The target is a DUF1902 domain-containing protein from the Rhizobium/Agrobacterium group.

Target sequence: MTSIMSIIVHATWDEEASVWVATSNDIEGLAVEADTMEELEPKVKAALTDLIELNGTSSPLQDIPVYIMSEQLSRIPNSRRA

Starting antibody Fv, numbered sequentially along each chain: VH: QVQLQESGPGLVKPSETLSLTCTVSGFPDDYGAVHWVRQAPGKGLEWLGVILSSGMTKYNTPFTSRLTISVDTSKNQFSLKLSSVTAADTAVYYCARKDENGDRHWGQGTLVTVSS VL: EIVLTQSPDFQSVTPKEKVTITCRASQSINNILHWYQQKPDQSPKLLIKHASTLVSGIPSRFSGSGSGTDFTLTINSLEAEDAATYYCQQTYSAPFTFGQGTKLEIK

Folding the sequences together gives this model.
Amino acid sequence: MTSIMSIIVHATWDEEASVWVATSNDIEGLAVEADTMEELEPKVKAALTDLIELNGTSSPLQDIPVYIMSEQLSRIPNSRRA
Amino acid sequence: QVQLQESGPGLVKPSETLSLTCTVSGFPDDYGAVHWVRQAPGKGLEWLGVILSSGMTKYNTPFTSRLTISVDTSKNQFSLKLSSVTAADTAVYYCARKDENGDRHWGQGTLVTVSS
Amino acid sequence: EIVLTQSPDFQSVTPKEKVTITCRASQSINNILHWYQQKPDQSPKLLIKHASTLVSGIPSRFSGSGSGTDFTLTINSLEAEDAATYYCQQTYSAPFTFGQGTKLEIK
Repeated sequence: MTSIMSIIVHATWDEEASVWVATSNDIEGLAVEADTMEELEPKVKAALTDLIELNGTSSPLQDIPVYIMSEQLSRIPNSRRA
Repeated sequence: QVQLQESGPGLVKPSETLSLTCTVSGFPDDYGAVHWVRQAPGKGLEWLGVILSSGMTKYNTPFTSRLTISVDTSKNQFSLKLSSVTAADTAVYYCARKDENGDRHWGQGTLVTVSS
Repeated sequence: EIVLTQSPDFQSVTPKEKVTITCRASQSINNILHWYQQKPDQSPKLLIKHASTLVSGIPSRFSGSGSGTDFTLTINSLEAEDAATYYCQQTYSAPFTFGQGTKLEIK
């Protein structure tokens, strides 16, 4: 088993539910929702802490870095449409 | 200064509910899980369960029907209730939590005796 | 459930000697194994975390080693105050079980 050196969290906007959804390939079972990114971050940290406590972790680090990466699709009008 | 303090009645009658509290202070954040462990006189340590920062609980298998762990987050006060007690539940009960370095701190423990 | 088996259950030792206590897990727990010392009428005290990391404030005569299923706590040059019961605990997977304990006495 490889030691965890960091956790990458992907935050994706769900248009139908109007919420940000956070998941991770590094921590199985992370699934957190919030209306804003400001609300999402503390929920993600709490959920990660709980999952690490329950499932154990093999990390040499005193603090584990967490990267929260967000994606949002947006569109602009095309004024040059043929 | 991190501190955990268990409290509750020292004597409980058989078939009644054992009820304990753990007051936690001096930790720099509010996101720590609190574990409960007991030790019967002259015996080893037995993990009972945990309450996570989310409020979710996990109990050791023999206790799933009798044990309830809860928290009052406004007071950082944790509770353990064990129903239908017998003499086998006589033990010193501890609560414990990790600090920011990952070091687990324990309360001093409280003895509960189950006797008529 | 992961069972931790300590050896020996009891040991009587001469001061200044080297003491070795083992803990064997029923399945691999990587290095997620911790050692505690408990003196009479006291709560357990964490000595070693994650198999080999010495906790701040613990004397350097204590050391830990191992990974997977076989773990060792070593006390180099035993002192009188080291008379206690020693427990291993795994926190790899709940329930977070303890070994049965090793009682250490001074001759």

All structures and outcomes here are model predictions, untested by experiment.

## Design 1: VH 31 and VL 96

With phenylalanine in place of VH Tyr31 and glutamate in place of VL Phe96, the complex is predicted to be less stable than with the starting design. CDR-H1 loses a hydroxyl, and CDR-L3 trades a ring for a charge. Neither antibody can be placed reliably on the target, so contacts cannot explain the result.

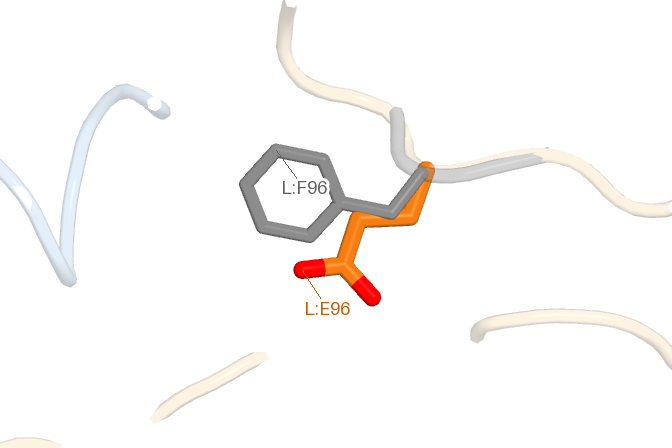
Glutamate in place of VL Phe96, with the old side chain gray, the new one orange, and no target residue (otherwise blue) close enough to draw. In every panel, a dashed line is a polar contact in that particular model; the description keeps to bonds found in a majority of the models.

## Design 2: VH 53

Against the running best, still the starting design, alanine in place of VH Ser53 wins on predicted affinity. The antibody now takes a credible position on the target, although this CDR-H2 alanine makes no lasting contact itself. The benefit may be indirect, and the edit carries forward.

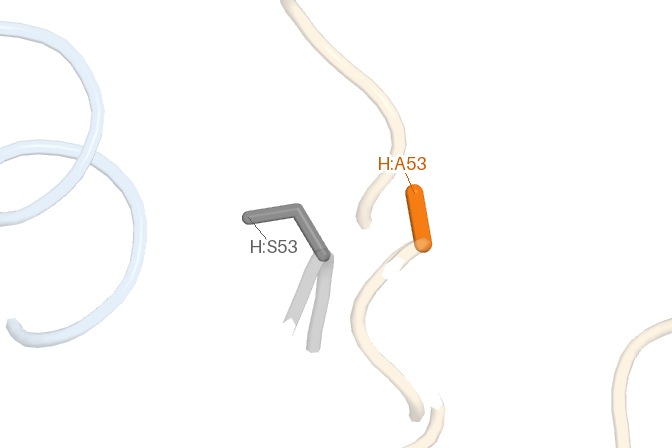
Alanine in place of VH Ser53, with no target residue near enough to show.

## Design 3: VL 30

The edit is glutamine in place of VL Asn30, and the predicted verdict is destabilizing for binding. This CDR-L1 asparagine hydrogen-bonds to target Ser3 and the backbone of target Ser58. Glutamine leaves the binding mode uncertain, perhaps because its extra carbon carries the amide past those partners.

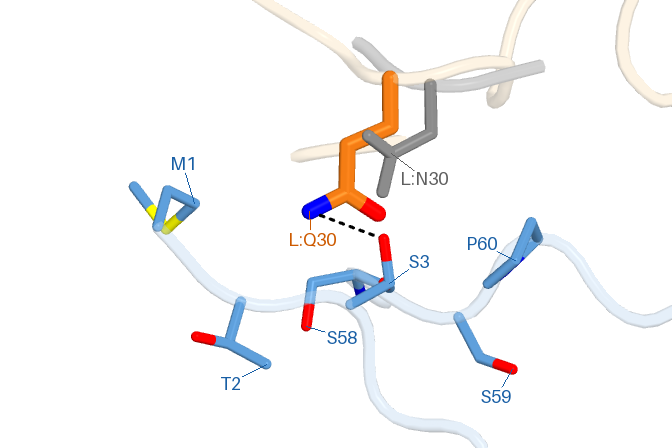
Glutamine in place of VL Asn30, near target Met1 to Ser3 and Ser58 to Pro60.

## Design 4: VL 92

With leucine in place of VL Tyr92, the modelled complex shows impaired binding. The CDR-L3 tyrosine rests against target Ser58 and shares a backbone hydrogen bond with target Thr57. Leucine could make the same bond, yet gives no dependable structure, suggesting that the tyrosine side chain matters too.

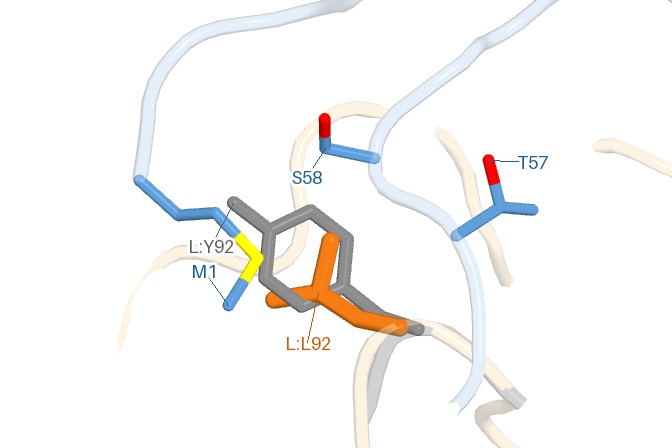
Leucine in place of VL Tyr92, beside target Met1, Thr57 and Ser58.

## Design 5: VL 96

With isoleucine in place of VL Phe96, the complex is predicted to be far less stable. Phenylalanine lies against target Glu53, Asn55 and Gly56, while the variant has no clear placement. Isoleucine is also hydrophobic, so the ring's broad, flat shape is probably what suits this stretch.

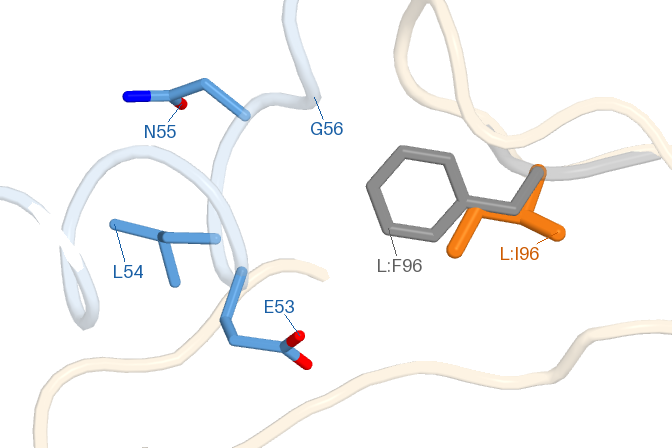
Isoleucine in place of VL Phe96, overlaid on the earlier complex beside target Glu53 to Gly56.

## Design 6: VH 58 and VL 96

Against the running best, tyrosine in place of VH Lys58 plus serine in place of VL Phe96 loses on predicted affinity. The CDR-H2 lysine leans on target Leu54 and hydrogen-bonds to target Asn55, and serine is too small to cover the phenylalanine's patch. The new contacts are uncertain, and either edit could be responsible.

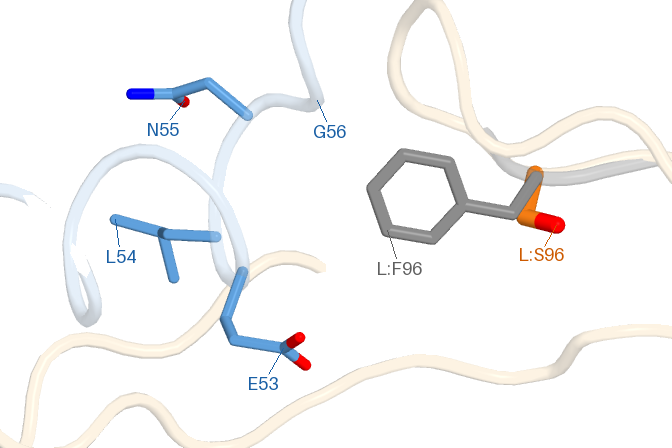
Serine in place of VL Phe96, overlaid beside target Glu53 to Gly56.

## Design 7: VH 52 and VL 53

The edits are lysine in place of VH Leu52 and tyrosine in place of VL Thr53; the computed verdict is strongly destabilizing. The CDR-H2 leucine sits against target Asp50 and Leu54, whereas the CDR-L2 threonine only grazes target Gln62. No convincing complex emerges. A charge beside target Leu54 may be costly, but the tyrosine could also contribute.

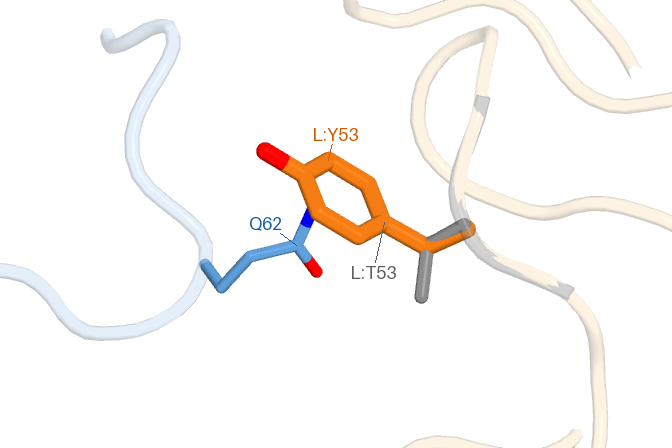
Tyrosine in place of VL Thr53, overlaid near target Gln62.

## Design 8: VH 35

With asparagine in place of VH His35, the modelled complex shows severely impaired binding. This CDR-H1 histidine hydrogen-bonds to target Glu53, and without it the antibody's position is unclear. Asparagine can also donate a hydrogen bond, but may be too short to reach the carboxylate.

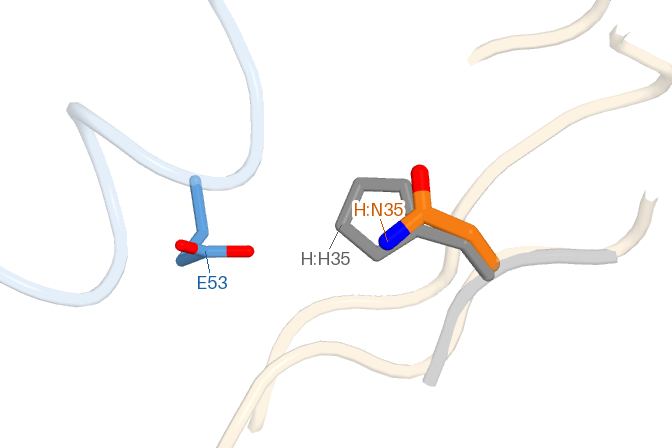
Asparagine in place of VH His35, overlaid near target Glu53.

## Design 9: VL 30

With glycine in place of VL Asn30, the complex is expected to be less stable. Glycine has no side chain to offer target Ser3 or Ser58, and the interface is left unresolved. Since glutamine also falls short, both asparagine's amide and its length seem to count.

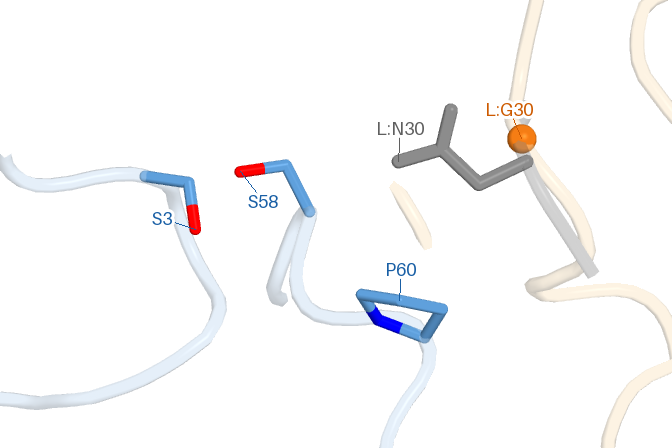
Glycine in place of VL Asn30, near target Ser3, Ser58 and Pro60.

## Design 10: VH 52

Against the running best, valine in place of VH Leu52 wins on predicted affinity. Valine keeps leucine's contacts with target Asp50 and Leu54. Meanwhile, target Asp50 gains hydrogen bonds from the backbone of VH Ala53 and from both the backbone and side chain of VH Ser54. The shorter hydrophobic residue plausibly lets CDR-H2 settle around the aspartate. Valine joins the running best.

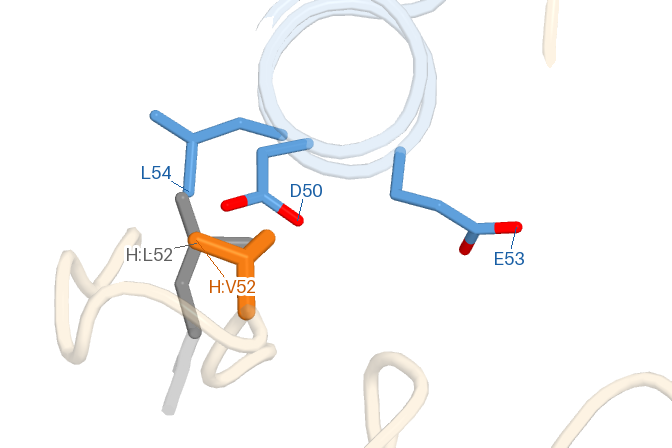
Valine in place of VH Leu52, beside target Asp50, Glu53 and Leu54.

## Design 11: VL 53

The edit is glutamine in place of VL Thr53, and the predicted verdict is roughly neutral for binding. Threonine merely brushes target Gln62, and glutamine finds no consistent partner, so little seems to be at stake. Threonine stays.

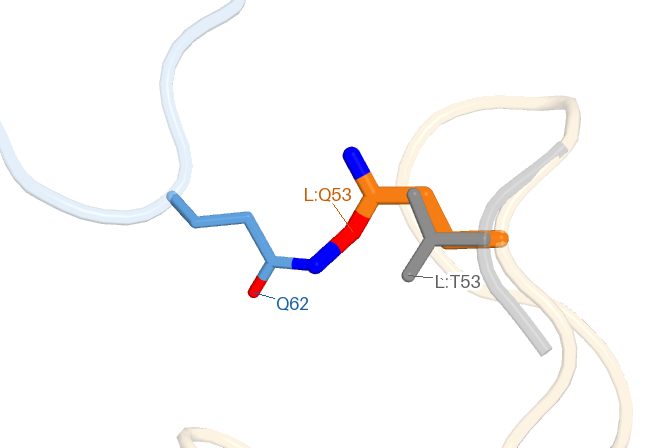
Glutamine in place of VL Thr53, near target Gln62.

## Design 12: VH 33 and VH 57

With leucine in place of VH Ala33 and glutamate in place of VH Thr57, the modelled complex shows much poorer binding. The CDR-H1 alanine fits against target Glu53, and the CDR-H2 threonine skims target Leu54. The variant cannot be positioned reliably. Crowding by leucine and added negative charge near an acidic helix are both possible causes.

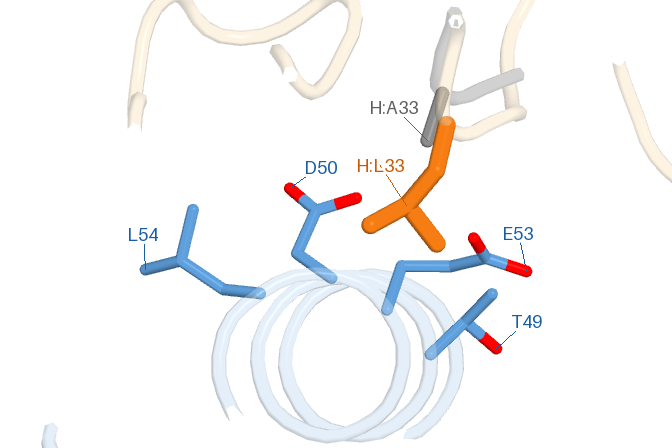
Leucine in place of VH Ala33, overlaid near target Thr49, Asp50, Glu53 and Leu54.

## Design 13: VH 33 and VH 98

With tyrosine in place of both VH Ala33 and VH Lys98, the complex is predicted to be less stable. Both tyrosines touch target Glu53, but its salt bridges to VH Lys98 and VH Arg104 in CDR-H3 disappear. So does the backbone hydrogen bond from VH Ala53 to target Asp50. Packing appears to be a poor substitute for charge pairing, though the two edits' effects cannot be separated.

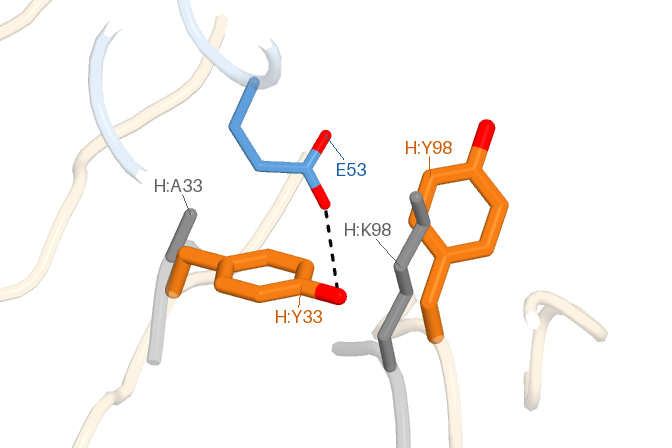
Tyrosines in place of VH Ala33 and VH Lys98, beside target Glu53.

## Design 14: VL 31 and VL 94

Against the running best, methionine in place of VL Asn31 plus serine in place of VL Ala94 wins on predicted affinity. In CDR-L3, serine keeps alanine's packing and backbone hydrogen bond with target Asn55, and its hydroxyl adds a bond to the backbone of target Leu54.

In CDR-L1, methionine meets target Pro60 as asparagine did, with a nonpolar surface that may suit the ring better. VL Ile32 also gains contact with target Ser59 and Pro60, and the framework residue VL Lys49 now hydrogen-bonds to target Gln62. Neither edit can take sole credit, and both carry forward.

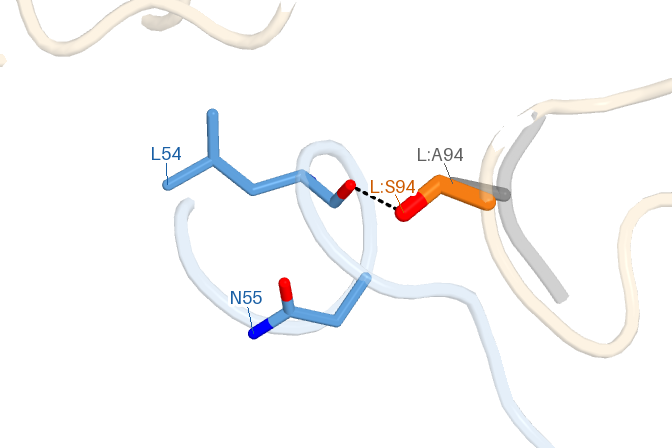
Serine in place of VL Ala94, beside target Leu54 and Asn55.

## Design 15: VH 31 and VH 53

The edits are glutamate in place of VH Tyr31 and serine in place of VH Ala53; the computed verdict is about neutral. Neither residue at VH 31 engages the target consistently, and VH 53 keeps its backbone hydrogen bond to target Asp50. Neither edit is kept.

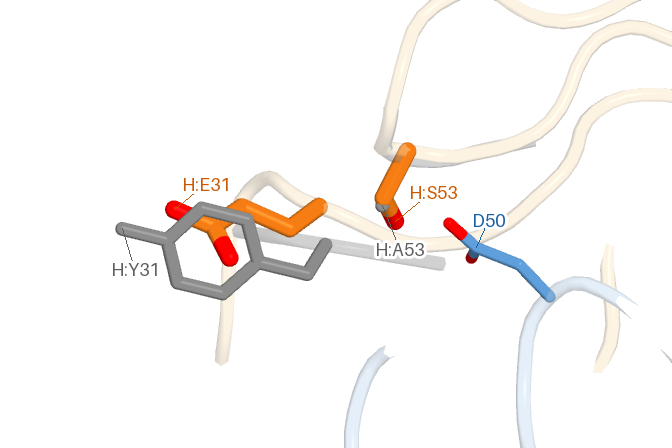
Serine in place of VH Ala53 and glutamate in place of VH Tyr31, with target Asp50.

## Design 16: VH 53

With serine in place of VH Ala53 alone, the modelled complex shows essentially unchanged binding. Either residue can supply the backbone hydrogen bond to target Asp50. Alanine stays, but its advantage in design 2 apparently depended on the surrounding sequence, in a way the contacts do not explain.

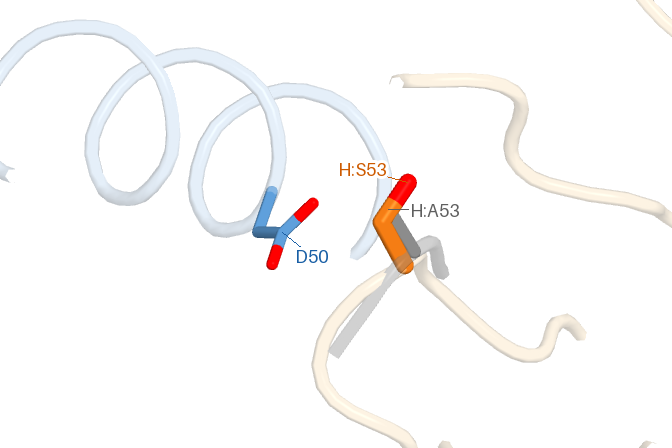
Serine in place of VH Ala53, beside target Asp50.

## Design 17: VL 94

With lysine in place of VL Ser94, the complex is predicted to be far less stable. Serine's hydrogen bonds to target Leu54 and Asn55 give way to glancing contact, and VL Phe96 loses its packing against target Glu53. A site that accepts alanine and serine probably has little room for a long, charged side chain.

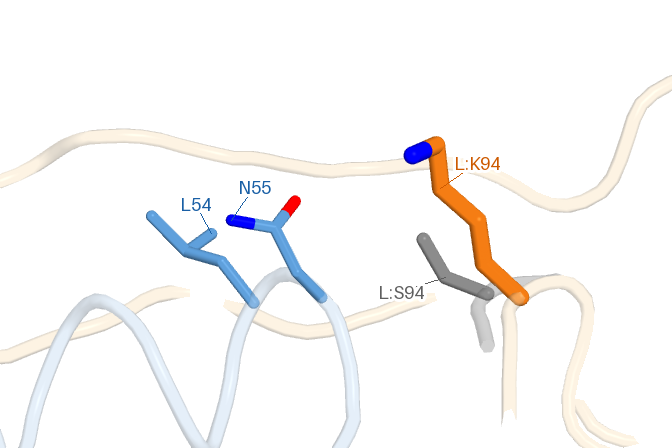
Lysine in place of VL Ser94, beside target Leu54 and Asn55.

## What this target wants

Design 14 is the best overall, with valine in place of VH Leu52, alanine in place of VH Ser53, methionine in place of VL Asn31 and serine in place of VL Ala94. It is predicted to bind far better than the start, with moderate confidence in its interface.

Its sequence: VH: QVQLQESGPGLVKPSETLSLTCTVSGFPDDYGAVHWVRQAPGKGLEWLGVIVASGMTKYNTPFTSRLTISVDTSKNQFSLKLSSVTAADTAVYYCARKDENGDRHWGQGTLVTVSS VL: EIVLTQSPDFQSVTPKEKVTITCRASQSINMILHWYQQKPDQSPKLLIKHASTLVSGIPSRFSGSGSGTDFTLTINSLEAEDAATYYCQQTYSSPFTFGQGTKLEIK

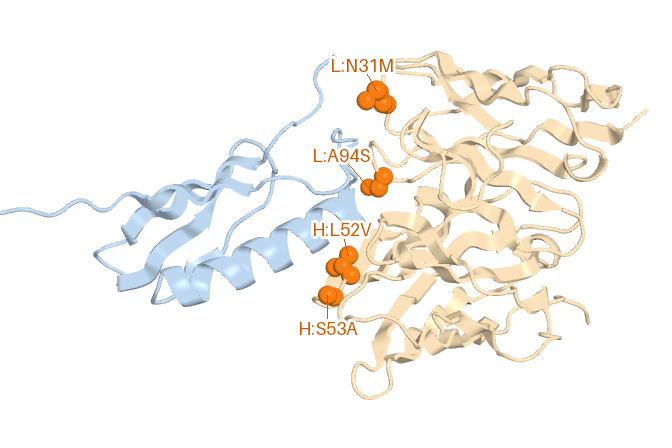
The final complex, with the target pale blue, the binder pale orange and the side chains that differ from the start as orange spheres.

Along the target's helix, the predictions favor positive charges and hydrogen-bond donors around target Glu53, supplied by VH Lys98, Arg104 and His35, with small VH Ala33 alongside. Target Leu54 is covered by VH Val50, Val52, Met56 and Lys58. A compact hydrophobic residue at VH 52 does best, apparently helping VH Ala53 and Ser54 bond to target Asp50.

From the helix's end into the following loop, the predictions favor aromatic rings at VL 92 and 96 and a small residue at VL 94, with CDR-L3 bonding backbone to backbone with target Asn55 and Thr57. They also favor asparagine at VL 30, which in the final model bonds to the backbone of target Thr2. Nonpolar VL Met31 and Ile32 cover target Pro60, together with VL His50.

The predictions argue against a long, charged residue at VL 94, replacing either aromatic ring, or changing the reach of VH His35 or VL Asn30. Paired edits also caution, less directly, against bulk at VH 33, charge at VH 52 and giving up the salt bridges to target Glu53.